# A nanobody against the loop and helix surface of basic phospholipase A2 B

The nanobody covered a patch of basic phospholipase A2 B from Gloydius halys where a short helix and loops early in the chain lie beside the C-terminal region. This surface combines exposed hydrophobic side chains with accessible backbone groups and flanking lysines.

Target sequence: SLLQFRKMIKKMTGKEPVVSYAFYGCYCGSGGRGKPKDATDRCCFVHDCCYEKLTGCDPKWDDYTYSWKNGTIVCGGDDPCKKEVCECDKAAAICFRDNLKTYKKRYMTYPNILCSSKSEKC

Starting nanobody: EVQLVESGGGLVQPGRSLTLSCAASGFIFGIDFVGWYRQAPGKQRELVAAIIFGEIVYADSVKGRFTISRDNAKNSIYLQMNSLRPEDTALYYCAAGYAENRREYWGQGTQVTVSS

In silico complex, binder last:
């Protein structure tokens, strides 16, 4: 679920997930258009694409099973769709951590009007 | 349709204060962020201050000098700008939006010029 994803982001990055990422760049948060602004924004673009592939569950509301082993997220459970949501969220949380060095505060509420009208394809 | 109208800009001397106001018309109940942005000539529009899901964020260049506030009863957003510097000269925009589908609304801006 979205709540689980937020917990992953907080633990991986140390940042408050909603404030730091809900409006970041052109793709972080719900929806999006244009070209990703930077590596962090591309994490969100890839995450959006990852969710697009899923059927049979609701990534926002459905809880998945996961645990922490040796600082690594381990996705589990019997529902294939929910496990895939977990893998999408895991990849995004790692991606955010790996790109913290280029995270830009000025992109935190990046105006969507400054994103081009043509969206990059998954 | 939501419309945002900024006011309170003008020409002021360095060290002085201004209050910018942003009046919203239309319904902005449940809005996820409100904020002030500015654009100096030849530069990209940048964040000045925002309230994002109730949390206040300031650009480093204005922290301690500017204060954002919101009055839900008046459907208005304010920016108190103290200790103004020439570098604060810009067209200031009010913005508000929803995280869902990145719906956002912008004013047309109010000019702030800080010069001796």
């Amino acid at each position: 679920s979205l709540l689980q994803f937020r917990k992953m982001i907080k633990k991986m990055t140390g940042k408050e997930p909603v404030v730091s990422y809900a409006f970041y760049g052109c793709y972080c948060g719900s929806g999006g258009r244009g070209k990703p602004k930077d590596a962090t924004d591309r994490c969100c673009f890839v995450h959006d694409c990852c969710y697009e592939k899923l059927t049979g569950c609701d990534p926002k509301w459905d809880d998945y099973t996961y645990s922490w082993k040796n600082g690594t997220i381990v996705c589990g459970g019997d529902d294939p769709c929910k496990k895939e949501v977990c893998e999408c969220d895991k990849a995004a949380a790692i991606c955010f951590r790996d790109n913290l060095k280029t995270y830009k505060k000025r992109y935190m509420t990046y105006p969507n009007i400054l994103c081009s009208s043509k969206s990059e394809k998954c | 349709e939501v419309q945002l109208v900024e006011s309170g800009g003008g020409l002021v001397q360095p060290g002085r204060s201004l209050t910018l106001s942003c009046a919203a018309s239309g319904f902005i109940f449940g809005i996820d962020f409100v904020g002030w942005y500015r654009q100096a000539p030849g530069k990209q529009r940048e964040l000045v201050a925002a309230i994002i899901f109730g949390e206040i964020v300031y650009a480093d260049s204005v922290k301690g000098r500017f204060t954002i506030s919101r009055d839900n009863a008046k459907n208005s957003i304010y920016l108190q700008m103290n200790s103004l510097r020439p570098e604060d000269t810009a067209l200031y925009y009010c913005a508000a939006g929803y995280a869902e589908n990145r719906r956002e609304y912008w004013g047309q801006g109010t000019q702030v010029t800080v010069s001796s």

All structures, and every judgment that binding rose, fell or held steady, came from computation rather than experiment. Numbering is sequential along each chain and follows no antibody scheme. Each candidate was compared with its parent, the best design at that point.

In the starting model, all three binding loops (CDR1 to CDR3) gathered around target F23. Nanobody CDR2 also reached target V18, V19, K105 and M108, while framework residues Y37 and W106 rested against target P111.

## The loops around target F23 and S30

The first candidate substituted E to S at position 100 in CDR3, where the glutamate had only grazed target S30 and K60. Predicted affinity was essentially unchanged, and the parent was kept. The serine formed a backbone hydrogen bond to target S30 while nanobody N101 lost its own, suggesting an even exchange.

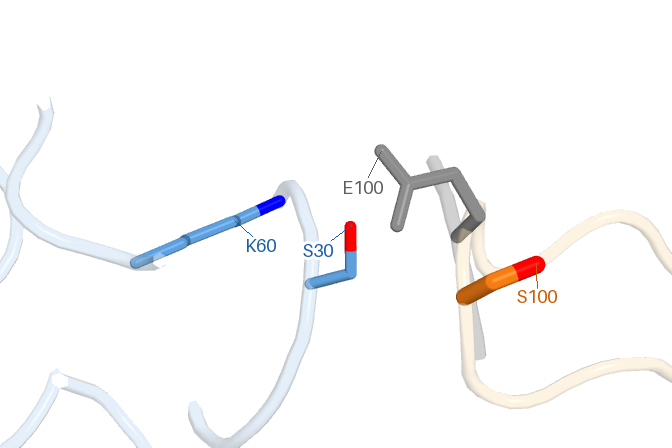
E to S at position 100 near target S30 and K60, with the old side chain gray, the new one orange and target residues blue. Dashes in these pictures mark polar contacts in a single prediction; only those that persist from model to model count as bonds in the text.

Next came Y to L at position 98, whose tyrosine had marginal contact with target F23. The substitution was predicted to be harmless but was not adopted. Leucine stayed equally peripheral, so the aromatic ring probably contributed little to the interface.

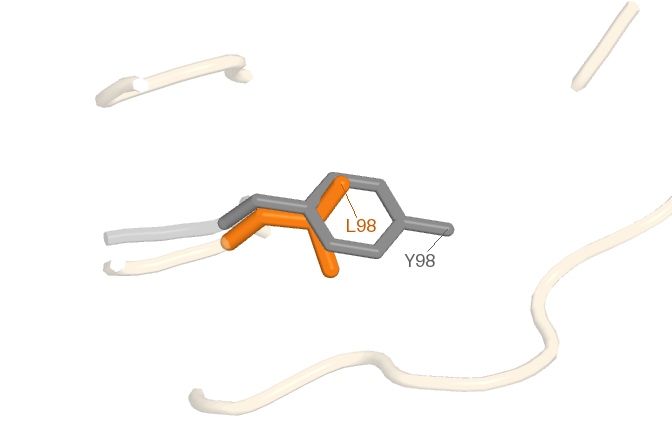
Y to L at position 98, with no target residue near enough to be drawn.

In CDR1, D to M at position 32 replaced an aspartate lying against target F23. Computed binding stayed level, and the parent stood. Methionine touched the same ring, but nanobody F53 lost contact with it, which may have offset any benefit of a nonpolar side chain.

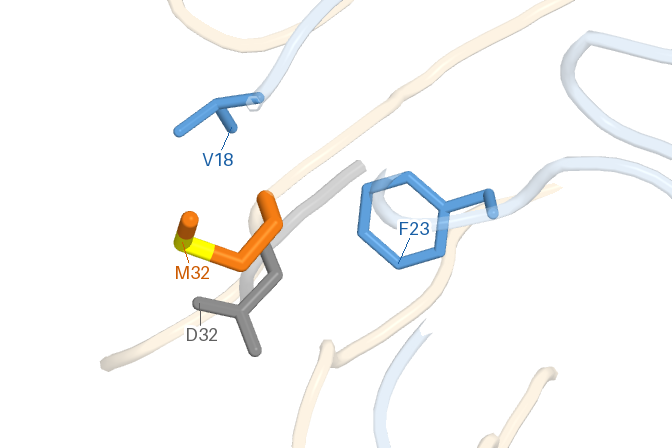
D to M at position 32, beside target V18 and F23.

One candidate combined E to Y at position 100, R to M at position 102 and E to T at position 104. Nanobody E100 had been peripheral, whereas R102 had hydrogen-bonded to the backbone of target F23, G25, C28 and Y110. Nanobody E104 had contacted target P111 and N112, bonding to the latter's backbone. Predicted affinity decreased, and the candidate was dropped. No reliable binding geometry emerged. Methionine cannot reproduce arginine's hydrogen bonds, a plausible cause, although no substitution was isolated.

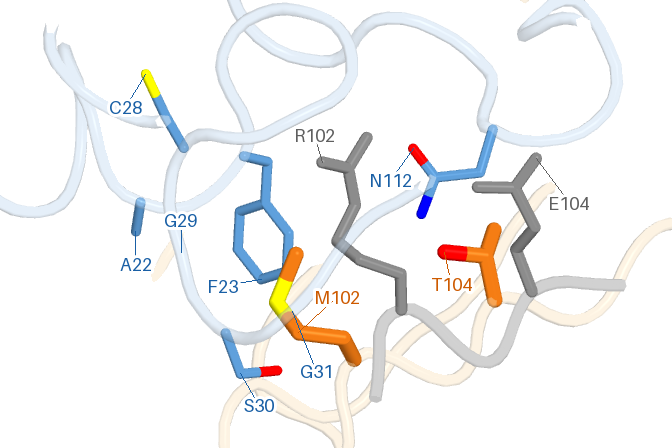
R to M at position 102 and E to T at position 104, with target residues including F23, C28, S30 and N112.

## The CDR2 edge and neighboring CDR3 contacts

The substitution Y to Q at position 58 altered a residue that had bonded to target K105 through its own backbone. It was computed to be neutral and was not retained. Glutamine preserved that bond, as expected for an interaction that does not use the side chain.

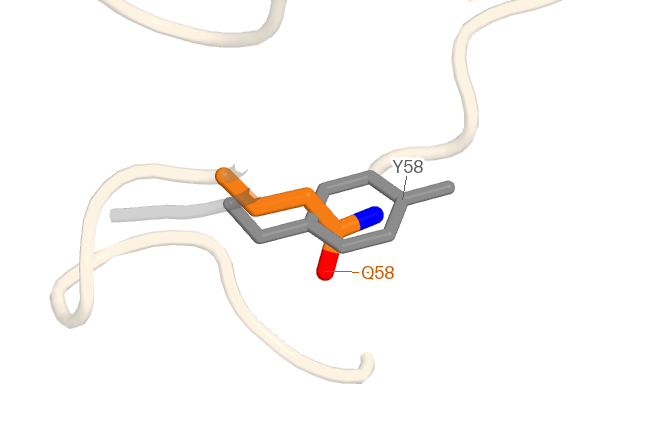
Y to Q at position 58, with no target residue within drawing range.

Next door, V to I at position 57 enlarged a side chain resting on target M108. There was no predicted gain or loss, so valine stayed. Isoleucine met the same methionine, suggesting room for an extra methyl group but little use for it.

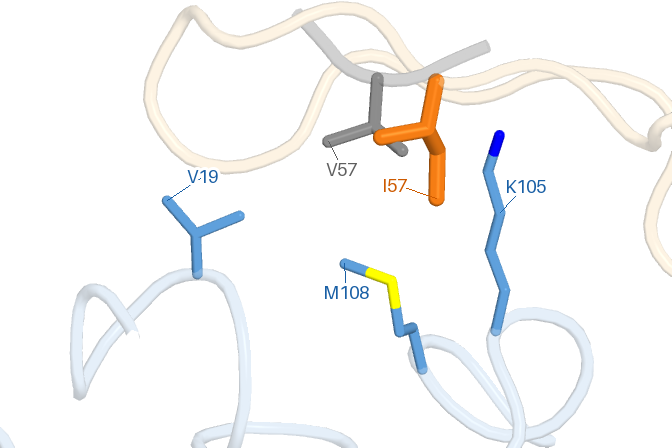
V to I at position 57, with target V19, K105 and M108.

Another candidate joined Y to E at position 58, A to S at position 99 and R to M at position 102. The original residues had supplied, respectively, the backbone bond to target K105, contact with target F23 and the hydrogen bonds to the target's loop backbone. The combination was computed to be unfavorable and was discarded. Its placement on the target was uncertain. Removal of nanobody R102 was again a suspect, though the added polarity at positions 58 and 99 could also have mattered.

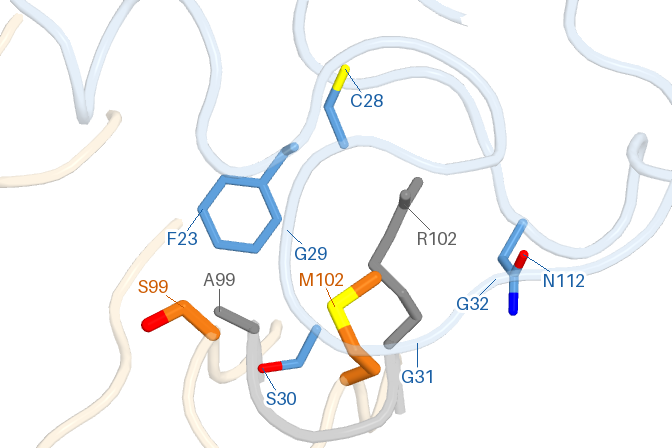
R to M at position 102 and A to S at position 99, with target residues including F23, C28, S30 and N112.

## The hydrophobic patch from target V18 to F23

F to V at position 53 removed a CDR2 ring that had covered target V18, A22 and F23. Predicted affinity held about steady, and the parent was kept. Valine only brushed target V18, but framework Q44 and R45 gained contact with target L114, possibly compensating for the lost packing.

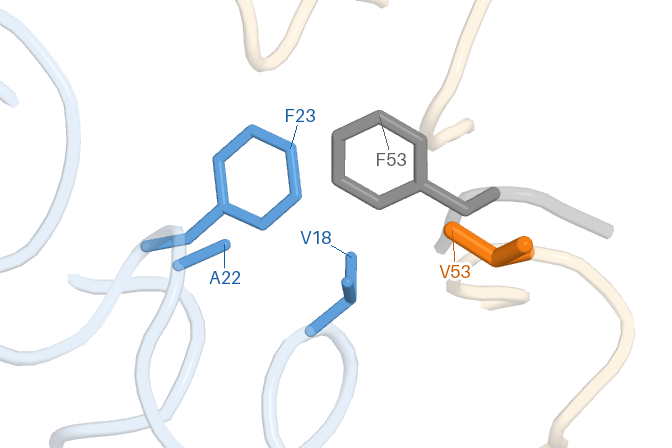
F to V at position 53, facing target V18, A22 and F23.

F to Y at position 33 added a hydroxyl to a CDR1 ring that had leaned on target F23. The candidate was predicted to bind much like its parent and was set aside. Tyrosine touched both target F23 and T109, while nanobody R102 stopped packing against F23, so contacts appeared merely to be redistributed.

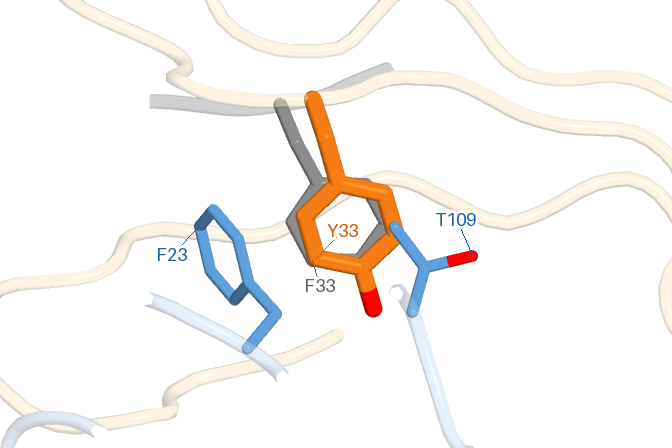
F to Y at position 33, next to target F23 and T109.

The next candidate carried I to V at position 52, E to V at position 55 and G to M at position 97. Nanobody I52 had contacted target F23 and T109, E55 had lain against target V19, and G97 had made no persistent contact. Predicted affinity increased, and this became the parent. Nanobody V52 kept contact with target F23, V55 met target V19, and M97 reached target F23 and P111. Framework R45 also picked up target L114. Methionine may have filled empty space, and valine may have suited a nonpolar neighbor better than glutamate had, but the gain could be assigned only to the set.

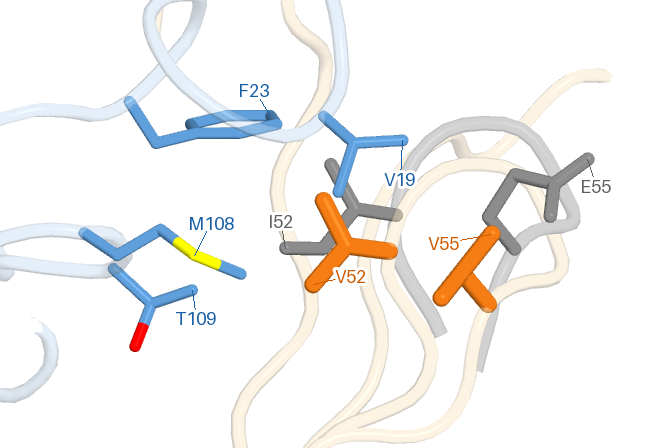
I to V at position 52 and E to V at position 55, with target V19, F23, M108 and T109.

## CDR3 at the target S30 loop and CDR2 at target M108

V to R at position 57, Y to R at position 98 and R to A at position 102 were then made together. In the parent, V57 had touched target M108, Y98 had skimmed target F23, and R102 had bonded to the backbone of target F23, G25 and C28. The predicted loss was large, and the candidate was rejected. No dependable complex was obtained. Alanine could not replace the arginine's reach or bonding, and new positive charges may have been poorly suited to a basic target.

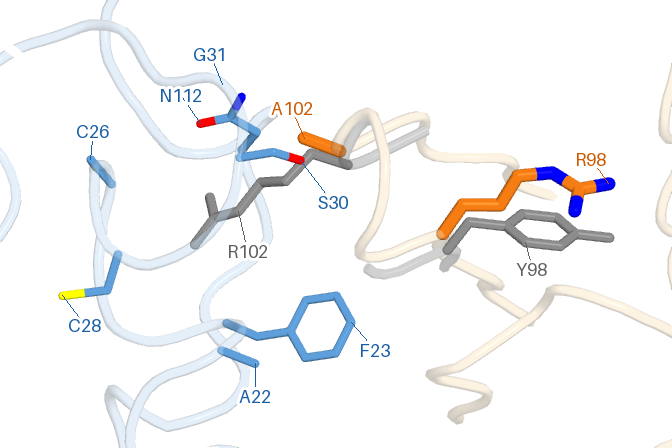
R to A at position 102 and Y to R at position 98, with target residues including F23, C28, S30 and N112.

N to P at position 101 changed a CDR3 residue in only light contact with target S30. The substitution was predicted to be helpful and was carried forward. Proline touched S30 just as lightly, while nanobody E100 exchanged its backbone bond to that serine for packing against target K60. Nanobody R102 lost its bonds to the backbone of target F23 and G25. These contacts did not explain the gain, though proline may have stiffened the loop in a suitable shape.

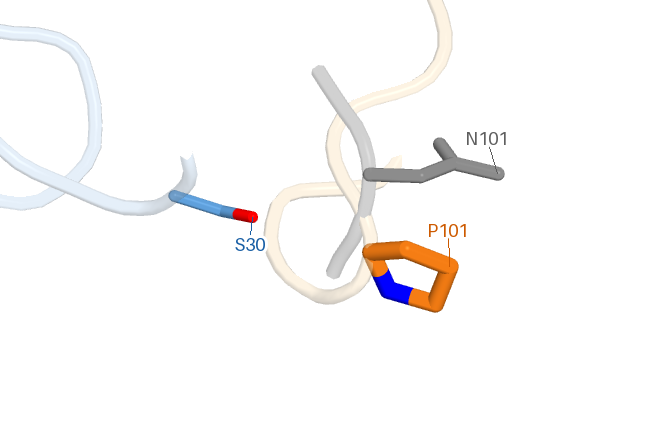
N to P at position 101, near target S30.

V to I at position 57 was tried again in this parent, where valine still lay on target M108. Modelled affinity hardly moved, and valine was retained. Isoleucine kept the same partner, again suggesting that either branched side chain sufficed.

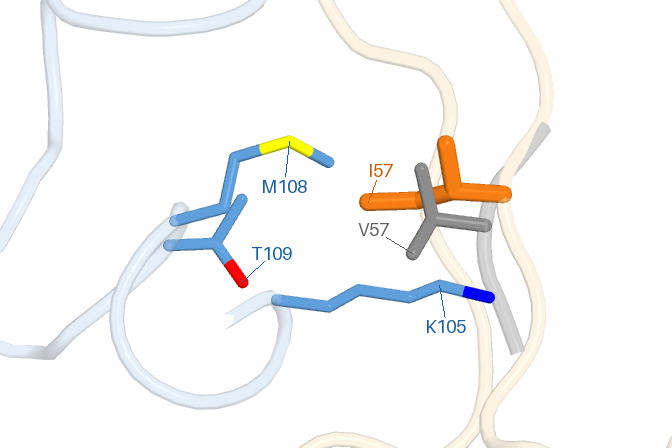
V to I at position 57, with target K105, M108 and T109.

## CDR1 and CDR2 beside target F23

A further candidate combined F to E at position 53, Y to W at position 98 and E to L at position 100. Nanobody F53 had spanned target V18, V19, A22 and F23, and Y98 had remained peripheral. Nanobody E100 had formed a hydrogen bond with target S30 and a salt bridge with target K60. Predicted affinity decreased sharply, so the parent stood. The complex could not be modelled with confidence. Placing a charge on the hydrophobic patch and removing the salt bridge were both plausible costs.

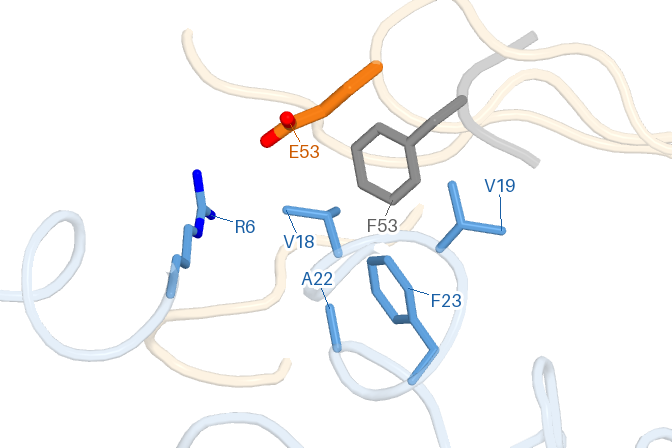
F to E at position 53, with target R6, V18, V19, A22 and F23.

F to T at position 33 was combined with F to M at position 53 and E to L at position 104. Nanobody F33 had contacted target F23 and T109, F53 had covered the hydrophobic patch, and E104 had engaged target P111 and N112. This set was computed to be strongly unfavorable and was not kept. Its new contacts were too uncertain to interpret, but losing both rings along with the glutamate's hydrogen bond may have loosened separate parts of the interface at once.

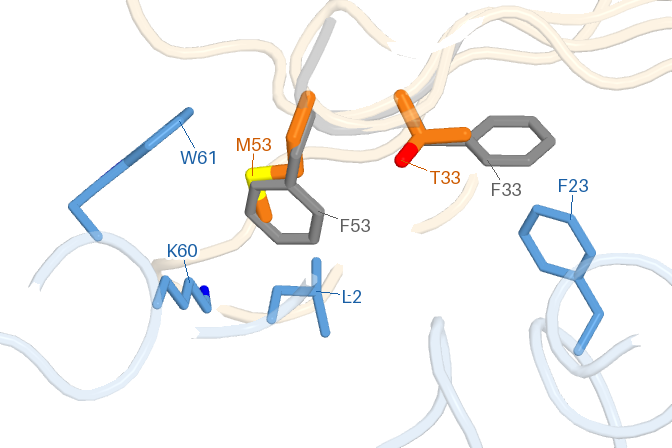
F to M at position 53 and F to T at position 33, with the old binder laid onto the new pose and target L2, F23, K60 and W61 drawn.

Another combination comprised F to W at position 33, F to E at position 53 and V to F at position 57. The old side chains had rested, respectively, on target F23 and T109, the hydrophobic patch, and target M108. It was predicted to be very harmful and was discarded. No trustworthy pose was found. Glutamate at position 53 was again a possible cause, as was crowding by the larger aromatic residues.

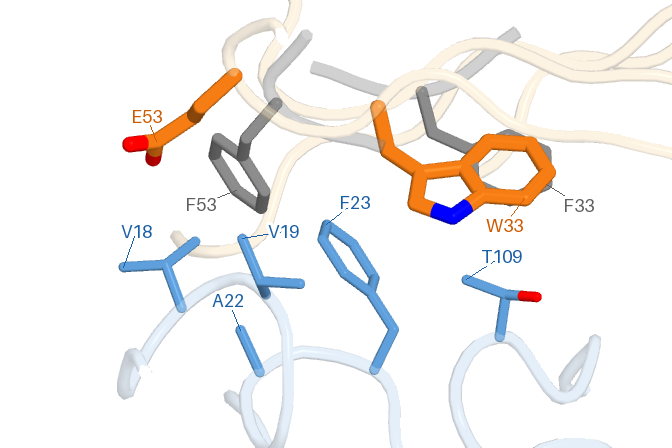
F to E at position 53 and F to W at position 33, with target V18, V19, A22, F23 and T109.

F to L at position 33, made alone, replaced the ring touching target F23 and T109 with a branched aliphatic group. The result was a predicted gain, and leucine was adopted. It kept both partners and no other contacts changed, so the contacts offered no explanation. A smaller nonpolar side chain may simply have fitted better among the residues surrounding target F23.

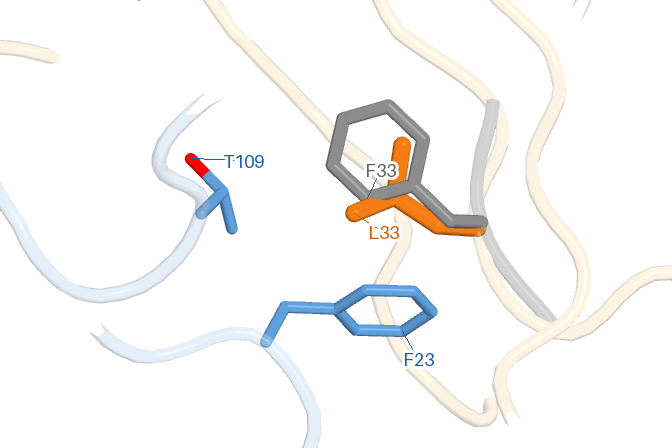
F to L at position 33, beside target F23 and T109.

## The interface as a whole

The leucine candidate was the best design overall, with predicted binding far better than that of the start. It carried the new residues L33, V52, V55, M97 and P101.

Final nanobody: EVQLVESGGGLVQPGRSLTLSCAASGFIFGIDLVGWYRQAPGKQRELVAAIVFGVIVYADSVKGRFTISRDNAKNSIYLQMNSLRPEDTALYYCAAMYAEPRREYWGQGTQVTVSS

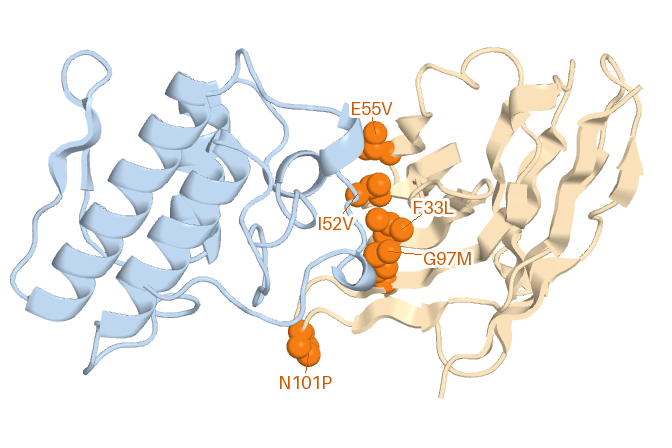
The whole final complex, with the target pale blue, the binder pale orange and side chains that differ from the start as orange spheres.

The predictions favored a largely nonpolar enclosure for target F23, built from nanobody L33, V52, F53, M97 and A99, with V55 and V57 extending it over target V19 and M108. Nanobody position 53 tolerated valine and position 57 isoleucine. Framework Y37, R45 and W106 covered the target's C-terminal region, and D60 paired with target K105, although none of these was varied.

In CDR3, the favored design had proline at position 101, arginine at 102 reaching the target backbone, and glutamates at 100 and 104 facing target K60 and N112. Single substitutions at nanobody positions 32, 58, 98 and 100 made little predicted difference in the starting design. The predictions disfavored every candidate that removed nanobody R102 or E104 or put glutamate at position 53. Those substitutions appeared best avoided, with the caveat that each was tested only alongside others.